Scientist: Let's start with the sequences. The target is a DUF3775 domain-containing protein from Tateyamaria, possibly one domain of it: MELEIDRGILAQVVLMGRELDRAEPELRPVIERLGRDEQAELVAIMWIGRGAFDASDWAEARATAEAEATTPCADYVLGTPHFTDHIESGLDALGISIRDDEEALLR
The binder is an antibody Fv, and its starting heavy chain (HC) and light chain (LC) are: VH: EVQLQESGPSLVKPSQTLSLTCSVTGDSISSNIWSWIRKFPGNKLEYMGYISRRGGASYHPSLKSRISITRDTSKNQHYLQLSSVTTEDTATYYCANVNLQYWGEGTLVTVSA VL: DIVLTQSPATLSVTPGDSVSLSCRASQSVSSIVHWYQQKSHESPRLLIKYSSKLVSGIPSRFSGSGSGTDFTLSINSVETEDFGMYFCQQAYFQPVTFGGGTKLEIK

Computed backbone of the complex, before any changes:
């Protein structure tokens, strides 16, 4: 499965999000700089991991996230409890690994 | 096939802690997100909270001072504890998966002196 | 918390009638509204997910529509097994919230 959003960005969001109280000033711009289609994918991945959508409904989740124009993506994602767990769970459900990207960032 | 079953006491005295177990079969509890919901007399449903795949819990704000959701992956069970109960906590308690597709049968808990 | 207001509270009909049940959210919840049926002494049963997607195994006389704040569950030609409680639920914002229910009963 191919995404518009870069796997390195997903790894960055997950790793920095685990230390959000320290990392938010650096993480928020990363999300805000994403294009609209990339932000929609980030939200859809989080929704699948949170159980708002089944993974088999990826196309519907992505389309719903693209149609939602009134909630700033960074505010929504960073304000969601356990959003890093949800992103990881969503990626796992979609069969997408970011392990190599996470390891690269931890060096 | 995923199946859920609640268990615990059906009668709890005011000021005590309500403790319930959800036993899961057909899936590993560490590979999913699990929820507790209660239904009050009069048919009002309340989503109480969930436990994430990594073991972090999120709670309804009105309950967060007295609720705990935990799990034991070796027993494939997750647990609800609700402290300092009153008669207003009388309800049927359900466990469910995160998208509320699979529900337990529910267990009525009465809080009475 | 997002308040979901269901109307009417009670709907009395004869089998064969077609009905619509309303659910209104206190603010936009996108299309992330689900509908449940609960008969006496049973656990809730999911009927419709994401406002309009019929769950596998649910009769096609059930349908859903709406986005944003206004949502509708429709039953075309009510059957005797359809009597019971109906709840809407939003999963866009945390905490997840339910409507107060509509009781569908025989006239």
């Amino acid at each position: 499965m191919e995404l518009e959003i870069d796997r390195g960005i997903l790894a960055q969001v997950v790793l920095m999000g685990r230390e959000l109280d320290r990392a938010e000033p650096e993480l928020r711009p990363v999300i805000e700089r994403l294009g609209r289609d990339e932000q929609a994918e980030l939200v859809a991945i989080m929704w699948i991991g949170r159980g708002a959508f089944d993974a088999s409904d990826w196309a519907e989740a992505r389309a719903t996230a693209e149609a939602e124009a009134t909630t700033p993506c960074a505010d929504y994602v960073l304000g969601t409890p356990h959003f890093t767990d949800h992103i990881e769970s969503g990626l796992d459900a979609l069969g997408i690994s970011i392990r190599d990207d996470e390891e690269a960032l931890l060096r | 096939e995923v199946q859920l079953q609640e268990s615990g006491p059906s009668l709890v005295k005011p000021s005590q802690t309500l403790s319930l177990t959800c036993s899961v079969t057909g899936d590993s509890i560490s590979s999913n997100i699990w929820s507790w919901i209660r239904k009050f007399p009069g048919n009002k449903l309340e989503y109480m909270g969930y436990i994430s795949r990594r073991g972090g819990a999120s709670y309804h704000p009105s309950l967060k001072s007295r609720i705990s959701i935990t799990r034991d992956t070796s027993k494939n069970q997750h647990y609800l504890q609700l402290s300092s109960v009153t008669t207003e906590d009388t309800a049927t308690y359900y466990c469910a998966n995160v998208n509320l597709q699979y529900w337990g049968e529910g267990t009525l808990v009465t809080v009475s002196a | 918390d997002i308040v979901l207001t269901q109307s009417p509270a009670t709907l009395s009909v004869t089998p064969g009638d077609s009905v619509s049940l309303s659910c209104r959210a206190s603010q936009s919840v996108s299309s992330i509204v689900h509908w449940y049926q609960q008969k006496s002494h049973e656990s809730p049963r999911l009927l419709i997910k994401y406002s309009s997607k019929l769950v596998s195994g649910i009769p096609s006389r059930f349908s859903g529509s709406g986005s944003g704040t206004d949502f509708t569950l429709s039953i075309n030609s009510v059957e005797t097994e359809d009597f019971g409680m109906y709840f809407c639920q939003q999963a866009y914002f945390q905490p997840v919230t339910f409507g107060g229910g509509t009781k569908l009963e025989i006239k």
Where does the binder sit, and what kind of evidence do we have?

Colleague: It sits on a surface built from helices and loops. The helices supply R18, W47, R50, E60, T64, Y76, D85, H86, E88 and S89, among others; the loops supply G51 to D54, D57, E68, T70, T71, T80, P81 and H82. Both chains touch it. Residues are numbered sequentially along each chain. Nothing here is measured: the structures are predicted, and a computational model scores those interfaces to estimate how binding changes.

Scientist: First variant: in HC, Y to F at position 50 and R to P at position 53, both in CDR-H2; in LC, Y to L at position 92 in CDR-L3. Does it lose or gain affinity relative to the starting design?

Colleague: It loses affinity by a wide margin, the model predicts, so the start stands. There, HC Y50 hydrogen-bonds to H86 and the backbone of P81, HC R53 packs on S89, and LC Y92 lies against W47, E68 and Y76. The model can't place the new side chains with confidence. One likely factor is that F lacks the hydroxyl Y50 uses, but the three mutations can't be separated.

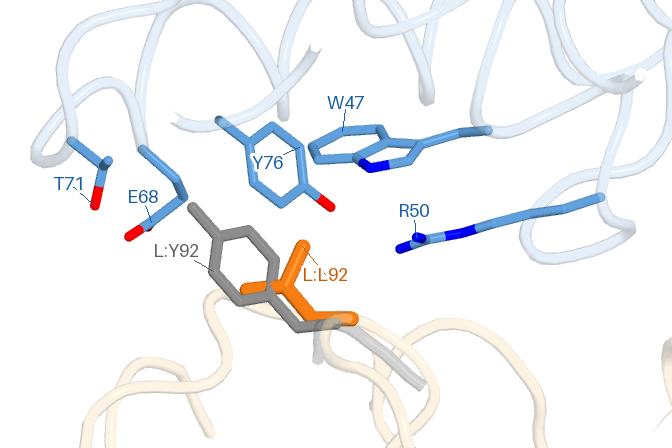
Close-up of LC Y to L at position 92, old side chain in gray, new one in orange, and target residues W47, R50, E68, T71 and Y76 in blue. The close-ups each come from a single predicted structure, whose polar contacts are dashed; the description keeps to bonds found in a majority of the models.

Scientist: Can a variant with R to H at position 54 of HC, in CDR-H2, and S to H at position 30 of LC, in CDR-L1, out-bind the best design so far?

Colleague: No, it is predicted to fall short, so the start is kept. HC R54 forms salt bridges with target D85 and E88; H54 only packs on E88. LC H30 gains packing on E68, where S30 made little contact. Histidine is mostly uncharged at neutral pH, so it is probably a weaker partner for this acidic patch.

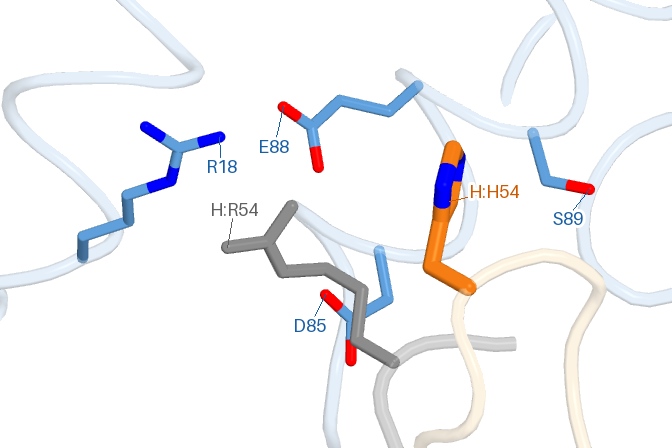
Close-up of HC R to H at position 54, with target residues R18, D85, E88 and S89.

Scientist: Thinking about S to Q at position 52 of HC, with I to L at position 32 and Q to K at position 94 of LC. Worth it?

Colleague: Probably not; binding is predicted to fall, and the start remains the best design so far. HC S52 hydrogen-bonds to D85, while Q52 makes only marginal contact. LC L32 packs on W47 and F53 just as I32 did. LC K94 swaps packing on P81 for a hydrogen bond to its backbone. The longer Q may fit less well beside D85, though three mutations came together.

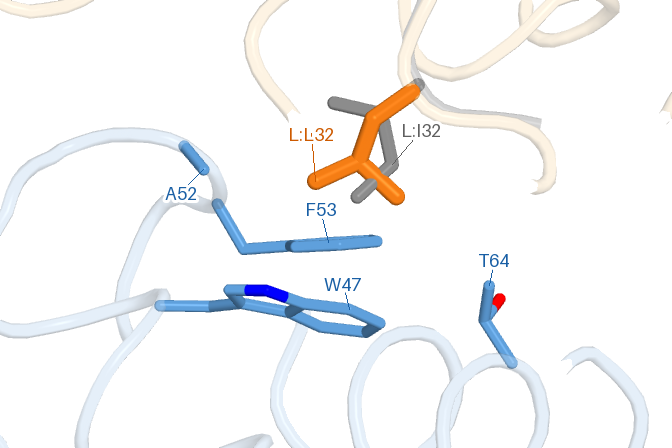
Close-up of LC I to L at position 32, with target residues W47, A52, F53 and T64.

Scientist: Next, R to A at position 53 of HC, plus S to L at position 30 and Q to E at position 94 of LC. Does that make the binder stickier to the target?

Colleague: Yes, far stickier by prediction, and all three mutations carry forward. LC L30 now packs on W47, T64 and E68, which S30 hardly met. LC E94 packs on R50 and P81 and adds a salt bridge to R50, a natural match of opposite charges. HC A53 gives up the packing on S89. The greasy and charged gains on LC plausibly outweigh that, but no variant isolates them.

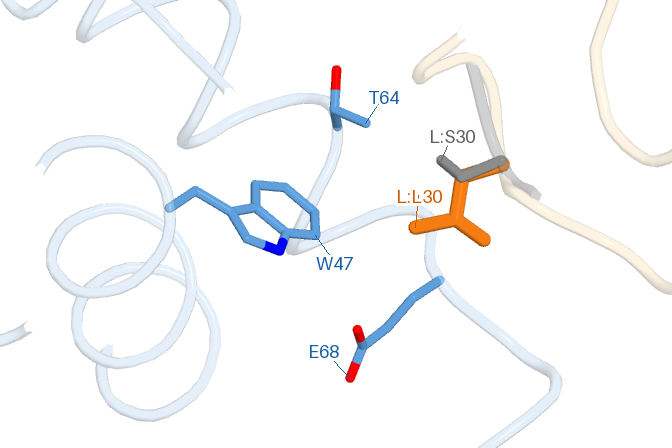
Close-up of LC S to L at position 30, with target residues W47, T64 and E68.

Scientist: Now two CDR-L3 mutations in LC: Y to W at position 92 and E to V at position 94. Does the variant lose or gain affinity?

Colleague: It loses a great deal of affinity, according to the model, and is dropped. Y92 packs on W47 and Y76, with its backbone bonded to R50 and Y76; E94 pairs with R50. Neither new side chain gets a confident placement. V cannot form a salt bridge, and W is bulkier than Y, so either could contribute.

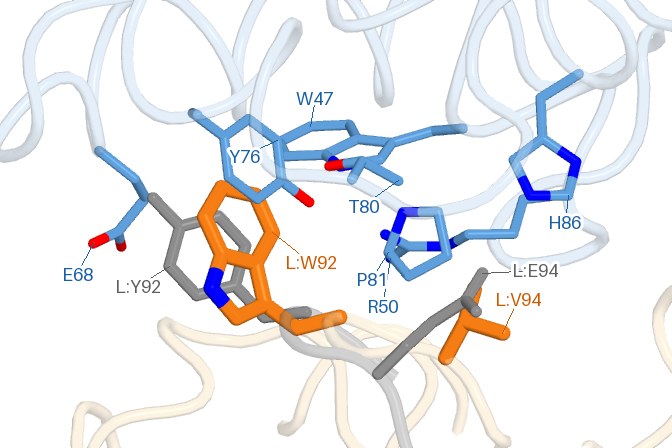
Close-up of LC Y to W at position 92 and E to V at position 94, with target residues W47, R50, E68, Y76, T80, P81 and H86.

Scientist: Can a variant with R to W at position 54 of HC and Y to L at position 50 of LC, in CDR-L2, out-bind the best design so far?

Colleague: No, it is expected to fall far short, so nothing changes. HC W54 packs on D85, E88 and S89 but loses R54's salt bridges to E88 and D92. LC L50 still packs on F53, yet gives up hydrogen bonds to D57 and the backbone of D54. Both replacements trade polar or charged groups for greasy ones next to acids, a likely handicap.

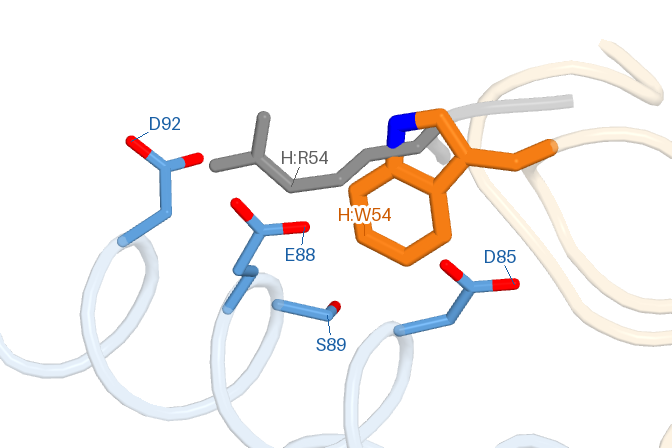
Close-up of HC R to W at position 54, with target residues D85, E88, S89 and D92.

Scientist: Three LC mutations: I to L at position 32, K to Y at position 49, a framework residue, and A to W at position 91 in CDR-L3. Worth it?

Colleague: Probably not; a drop in binding is predicted, and the best design so far stays. K49 holds salt bridges to D54 and D57, and Y49 barely meets D57. L32 keeps the packing on W47 and F53. W91 keeps its backbone bond to R50 and packs there too, but E94's salt bridge to R50 disappears. Losing the positive charge at 49 is a plausible cause, not an isolated one.

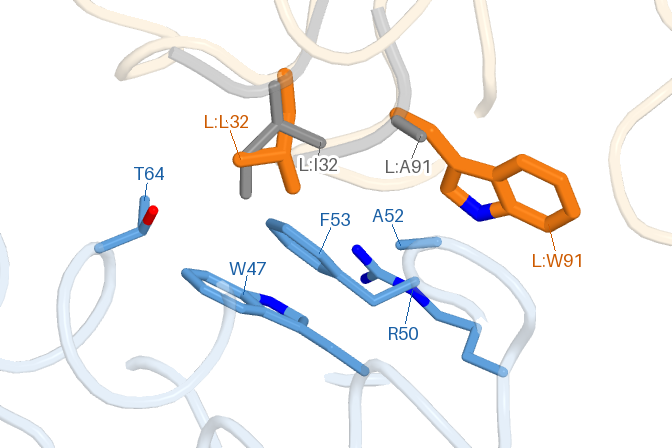
Close-up of LC I to L at position 32 and A to W at position 91, with target residues W47, R50, A52, F53 and T64.

Scientist: And A to G at position 91, E to Q at position 94 and V to L at position 96, all in CDR-L3 of LC. Stickier?

Colleague: No, much less sticky in the model's view, and it is set aside. A91 bonds to R50 through its backbone, E94 pairs with R50, and V96 has no steady target contact. None of the replacements is placed confidently. Q has no charge to offer R50, which may matter, but the contacts can't settle which mutation hurts.

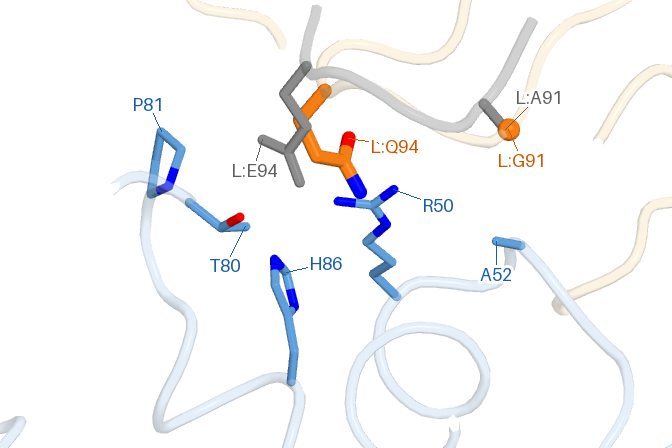
Close-up of LC E to Q at position 94 and A to G at position 91, with target residues R50, A52, T80, P81 and H86.

Scientist: Now I to L at position 33 of HC, in CDR-H1, together with I to L at position 32 of LC. Does it lose or gain affinity?

Colleague: It gains affinity, the model predicts, and both mutations carry forward. The direct contacts look the same: HC L33 packs on R50, and LC L32 on W47 and F53. The additions lie elsewhere: HC Y50 bonds to the backbone of P81 and packs on H82, and HC S52 bonds to D85. Leucine and isoleucine are equally large and greasy, so a subtle change of fit is the most one can infer.

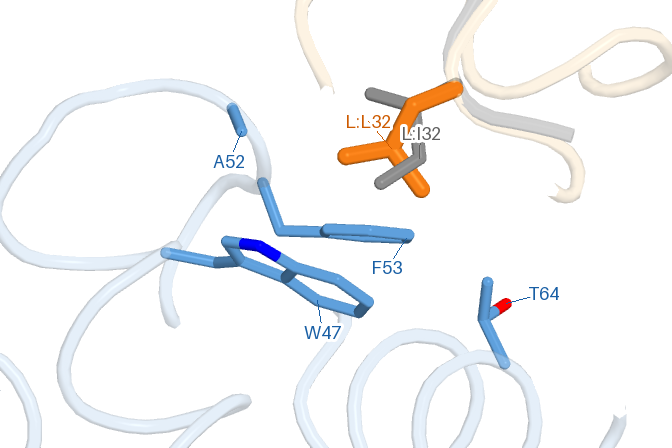
Close-up of LC I to L at position 32, with target residues W47, A52, F53 and T64.

Scientist: Can a variant with three LC mutations, L to I at position 32, Y to D at position 92 and F to Y at position 93, out-bind that design?

Colleague: No, it is predicted to be far weaker, so L32, Y92 and F93 stay. I32 still packs on W47 and F53, and reaches A52. D92 loses all packing on W47 and Y76, keeping only a backbone bond to R50, and Y93 loses F93's packing on Y76. A small acid is a poor substitute for an aromatic ring against W47 and Y76, which probably weighs heavily.

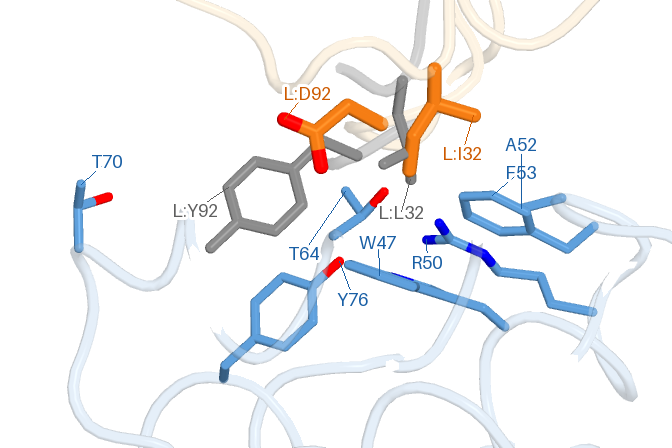
Close-up of LC Y to D at position 92 and L to I at position 32, with target residues W47, R50, A52, F53, T64, T70 and Y76.

Scientist: Thinking about L to A at position 30 and K to W at position 53 of LC, the latter in CDR-L2. Worth it?

Colleague: Probably not; binding is predicted to fall sharply, and the best design so far holds. A30 has no steady contact, where L30 packs on W47, T64 and E68. W53 just grazes D57, while K53 makes salt bridges to D57 and E60. One side chain is likely too short and the other lacks the charge, though their shares are unknown.

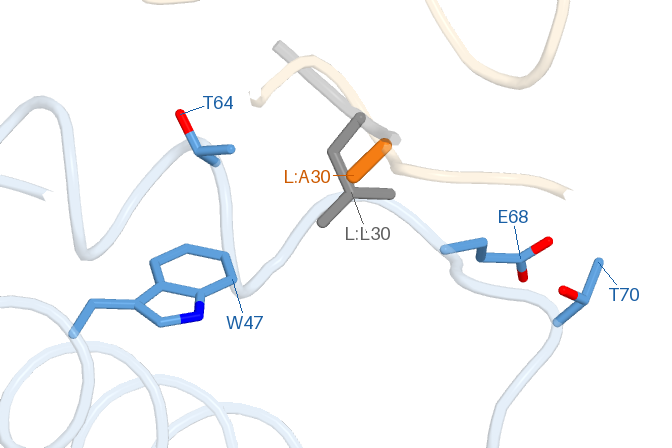
Close-up of LC L to A at position 30, with target residues W47, T64, E68 and T70.

Scientist: How about G to N at position 56 of HC, in CDR-H2, and Y to I at position 92 of LC? Does that make it stickier?

Colleague: No, far less sticky by prediction, so it is not kept. Yet HC N56 gains packing on H82 and a hydrogen bond to D85, and LC I92 keeps Y92's listed contacts with W47, R50 and Y76. LC K53 does lose its salt bridge to E60. The contacts don't really explain so large a drop; the missing aromatic ring at 92 is only a possibility.

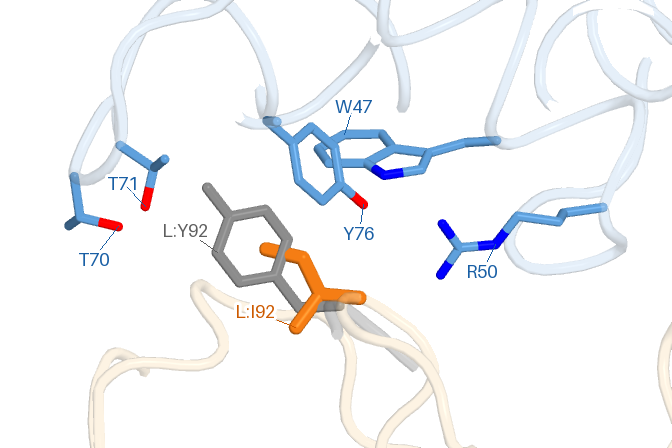
Close-up of LC Y to I at position 92, with target residues W47, R50, T70, T71 and Y76.

Scientist: Two more in LC: S to K at position 31 in CDR-L1, and K to Y at position 49. Does the variant lose or gain affinity?

Colleague: It loses much of its affinity in the prediction, and K49 stays. K31 brushes T64 much as S31 did. Y49 has no steady contact, so the salt bridges to D54 and D57 are gone. HC Y50 and S52 also lose bonds to the backbone of P81 and to D85. Removing a positive charge that faces two acids is the likeliest reason.

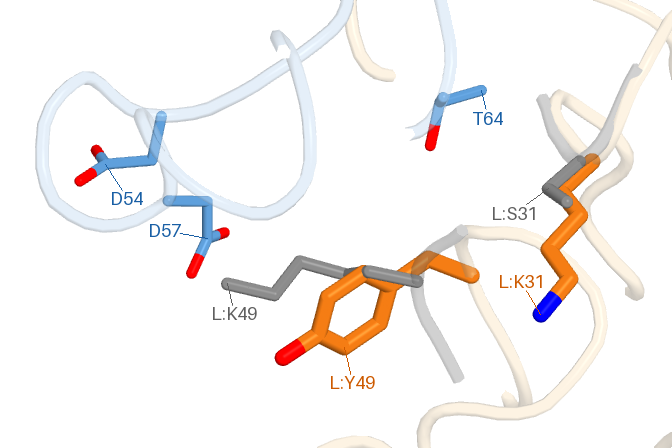
Close-up of LC S to K at position 31 and K to Y at position 49, with target residues D54, D57 and T64.

Scientist: Can a variant with R to E at position 54 and S to D at position 58, both in CDR-H2 of HC, out-bind the best design so far?

Colleague: No, it is predicted to fall well short and is discarded. R54 pairs with E88 and D92; E54 instead sits near D92 with the same charge. D58 does pack on and hydrogen-bond to H82, which S58 scarcely touched. Repulsion between like charges at 54 probably outweighs that gain.

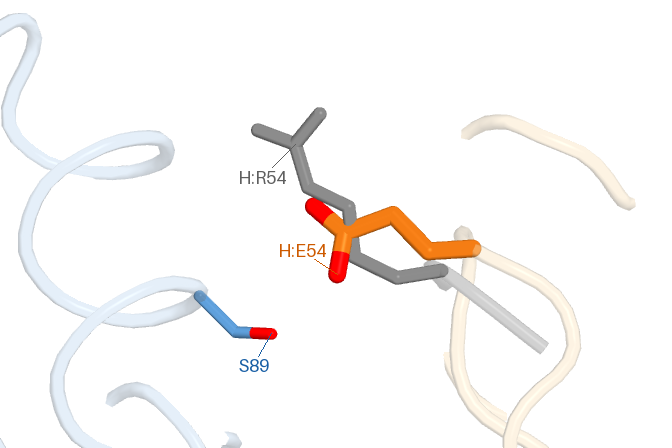
Close-up of HC R to E at position 54, the old binder laid onto the new pose, with target residue S89.

Scientist: Then L to I at position 30, K to H at position 49 and Y to L at position 92, all in LC. Worth it?

Colleague: Probably not; a large loss of binding is predicted, and the best design so far is unchanged. I30 packs on A69 instead of W47, T64 and E68. H49 has no steady contact, ending the salt bridges to D54 and D57. L92 still packs on W47 and Y76 but loses its backbone bond to R50. The lost charge pairing at 49 is a reasonable suspect among three.

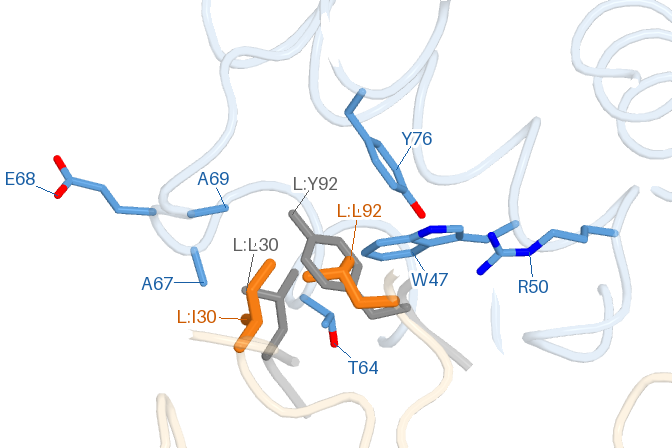
Close-up of LC Y to L at position 92 and L to I at position 30, with target residues W47, R50, T64, A67, E68, A69 and Y76.

Scientist: S to T at position 52, in CDR-H2, and V to E at position 98, in CDR-H3, both in HC. Does this make the binder stickier?

Colleague: Yes, stickier, the model predicts, and both mutations are kept. T52 retains the hydrogen bond to D85 and now packs on H82 as well. E98 packs on G51, where V98 made only slight contact. HC R54 also regains a salt bridge to D85. Threonine keeps serine's hydroxyl and adds a methyl group, which plausibly helps, but the two mutations aren't separated.

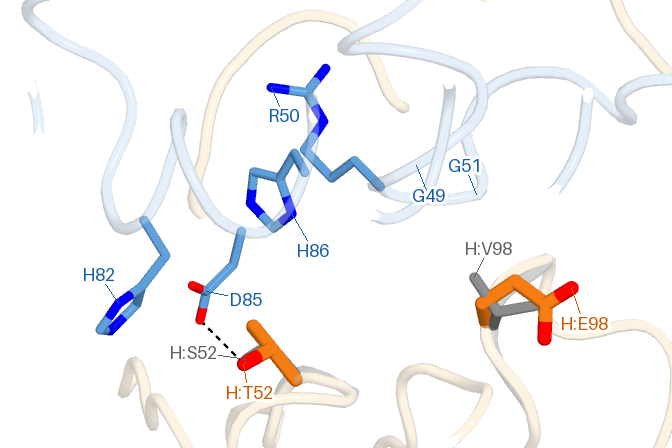
Close-up of HC S to T at position 52 and V to E at position 98, with target residues G49, R50, G51, H82, D85 and H86.

Scientist: So which design comes out on top overall?

Colleague: This one, predicted to bind far better than the start. It carries HC L33, T52, A53 and E98, and LC L30, L32 and E94: VH: EVQLQESGPSLVKPSQTLSLTCSVTGDSISSNLWSWIRKFPGNKLEYMGYITARGGASYHPSLKSRISITRDTSKNQHYLQLSSVTTEDTATYYCANENLQYWGEGTLVTVSA VL: DIVLTQSPATLSVTPGDSVSLSCRASQSVLSLVHWYQQKSHESPRLLIKYSSKLVSGIPSRFSGSGSGTDFTLSINSVETEDFGMYFCQQAYFEPVTFGGGTKLEIK

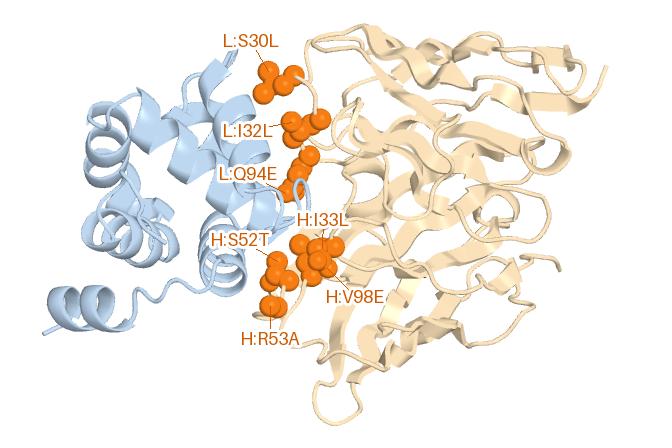
The whole final complex, target in pale blue and binder in pale orange, with the side chains that differ from the start shown as orange spheres.

Scientist: What does this target want from a binder, then?

Colleague: The predictions favor positive charge facing its acids. HC R54 serves D85 and E88, and H, W and E there all came with losses. LC K49 serves D54 and D57, and Y and H both came with losses; LC K53 serves D57 and E60.

They also favor an aromatic Y at LC 92, against W47 and Y76. L, W, D and I all came with large losses, always alongside other mutations. LC 30 seems to want a leucine that reaches W47, T64 and E68; H, A and I did worse in company. At LC 32, leucine is in the best design but also in weaker variants, so that preference is soft.

Scientist: And the polar positions?

Colleague: A small hydroxyl side chain suits HC 52, beside D85, with T in the best design and the longer Q in a weaker one. The tyrosines at HC 50 and LC 50 each supply hydrogen bonds and are best kept. E at LC 94 is favored near R50, although in the final model it packs there without a clear salt bridge.

What to avoid is negative charge near D85, E88 and D92, and greasy replacements for the lysines and arginine that face acids. Be wary, too, of counting new contacts as success: HC N56 and D58 both gained some in variants predicted to be much weaker. Most mutations were tested in groups, so these are leanings to test, and whether any of these designs binds is still unknown.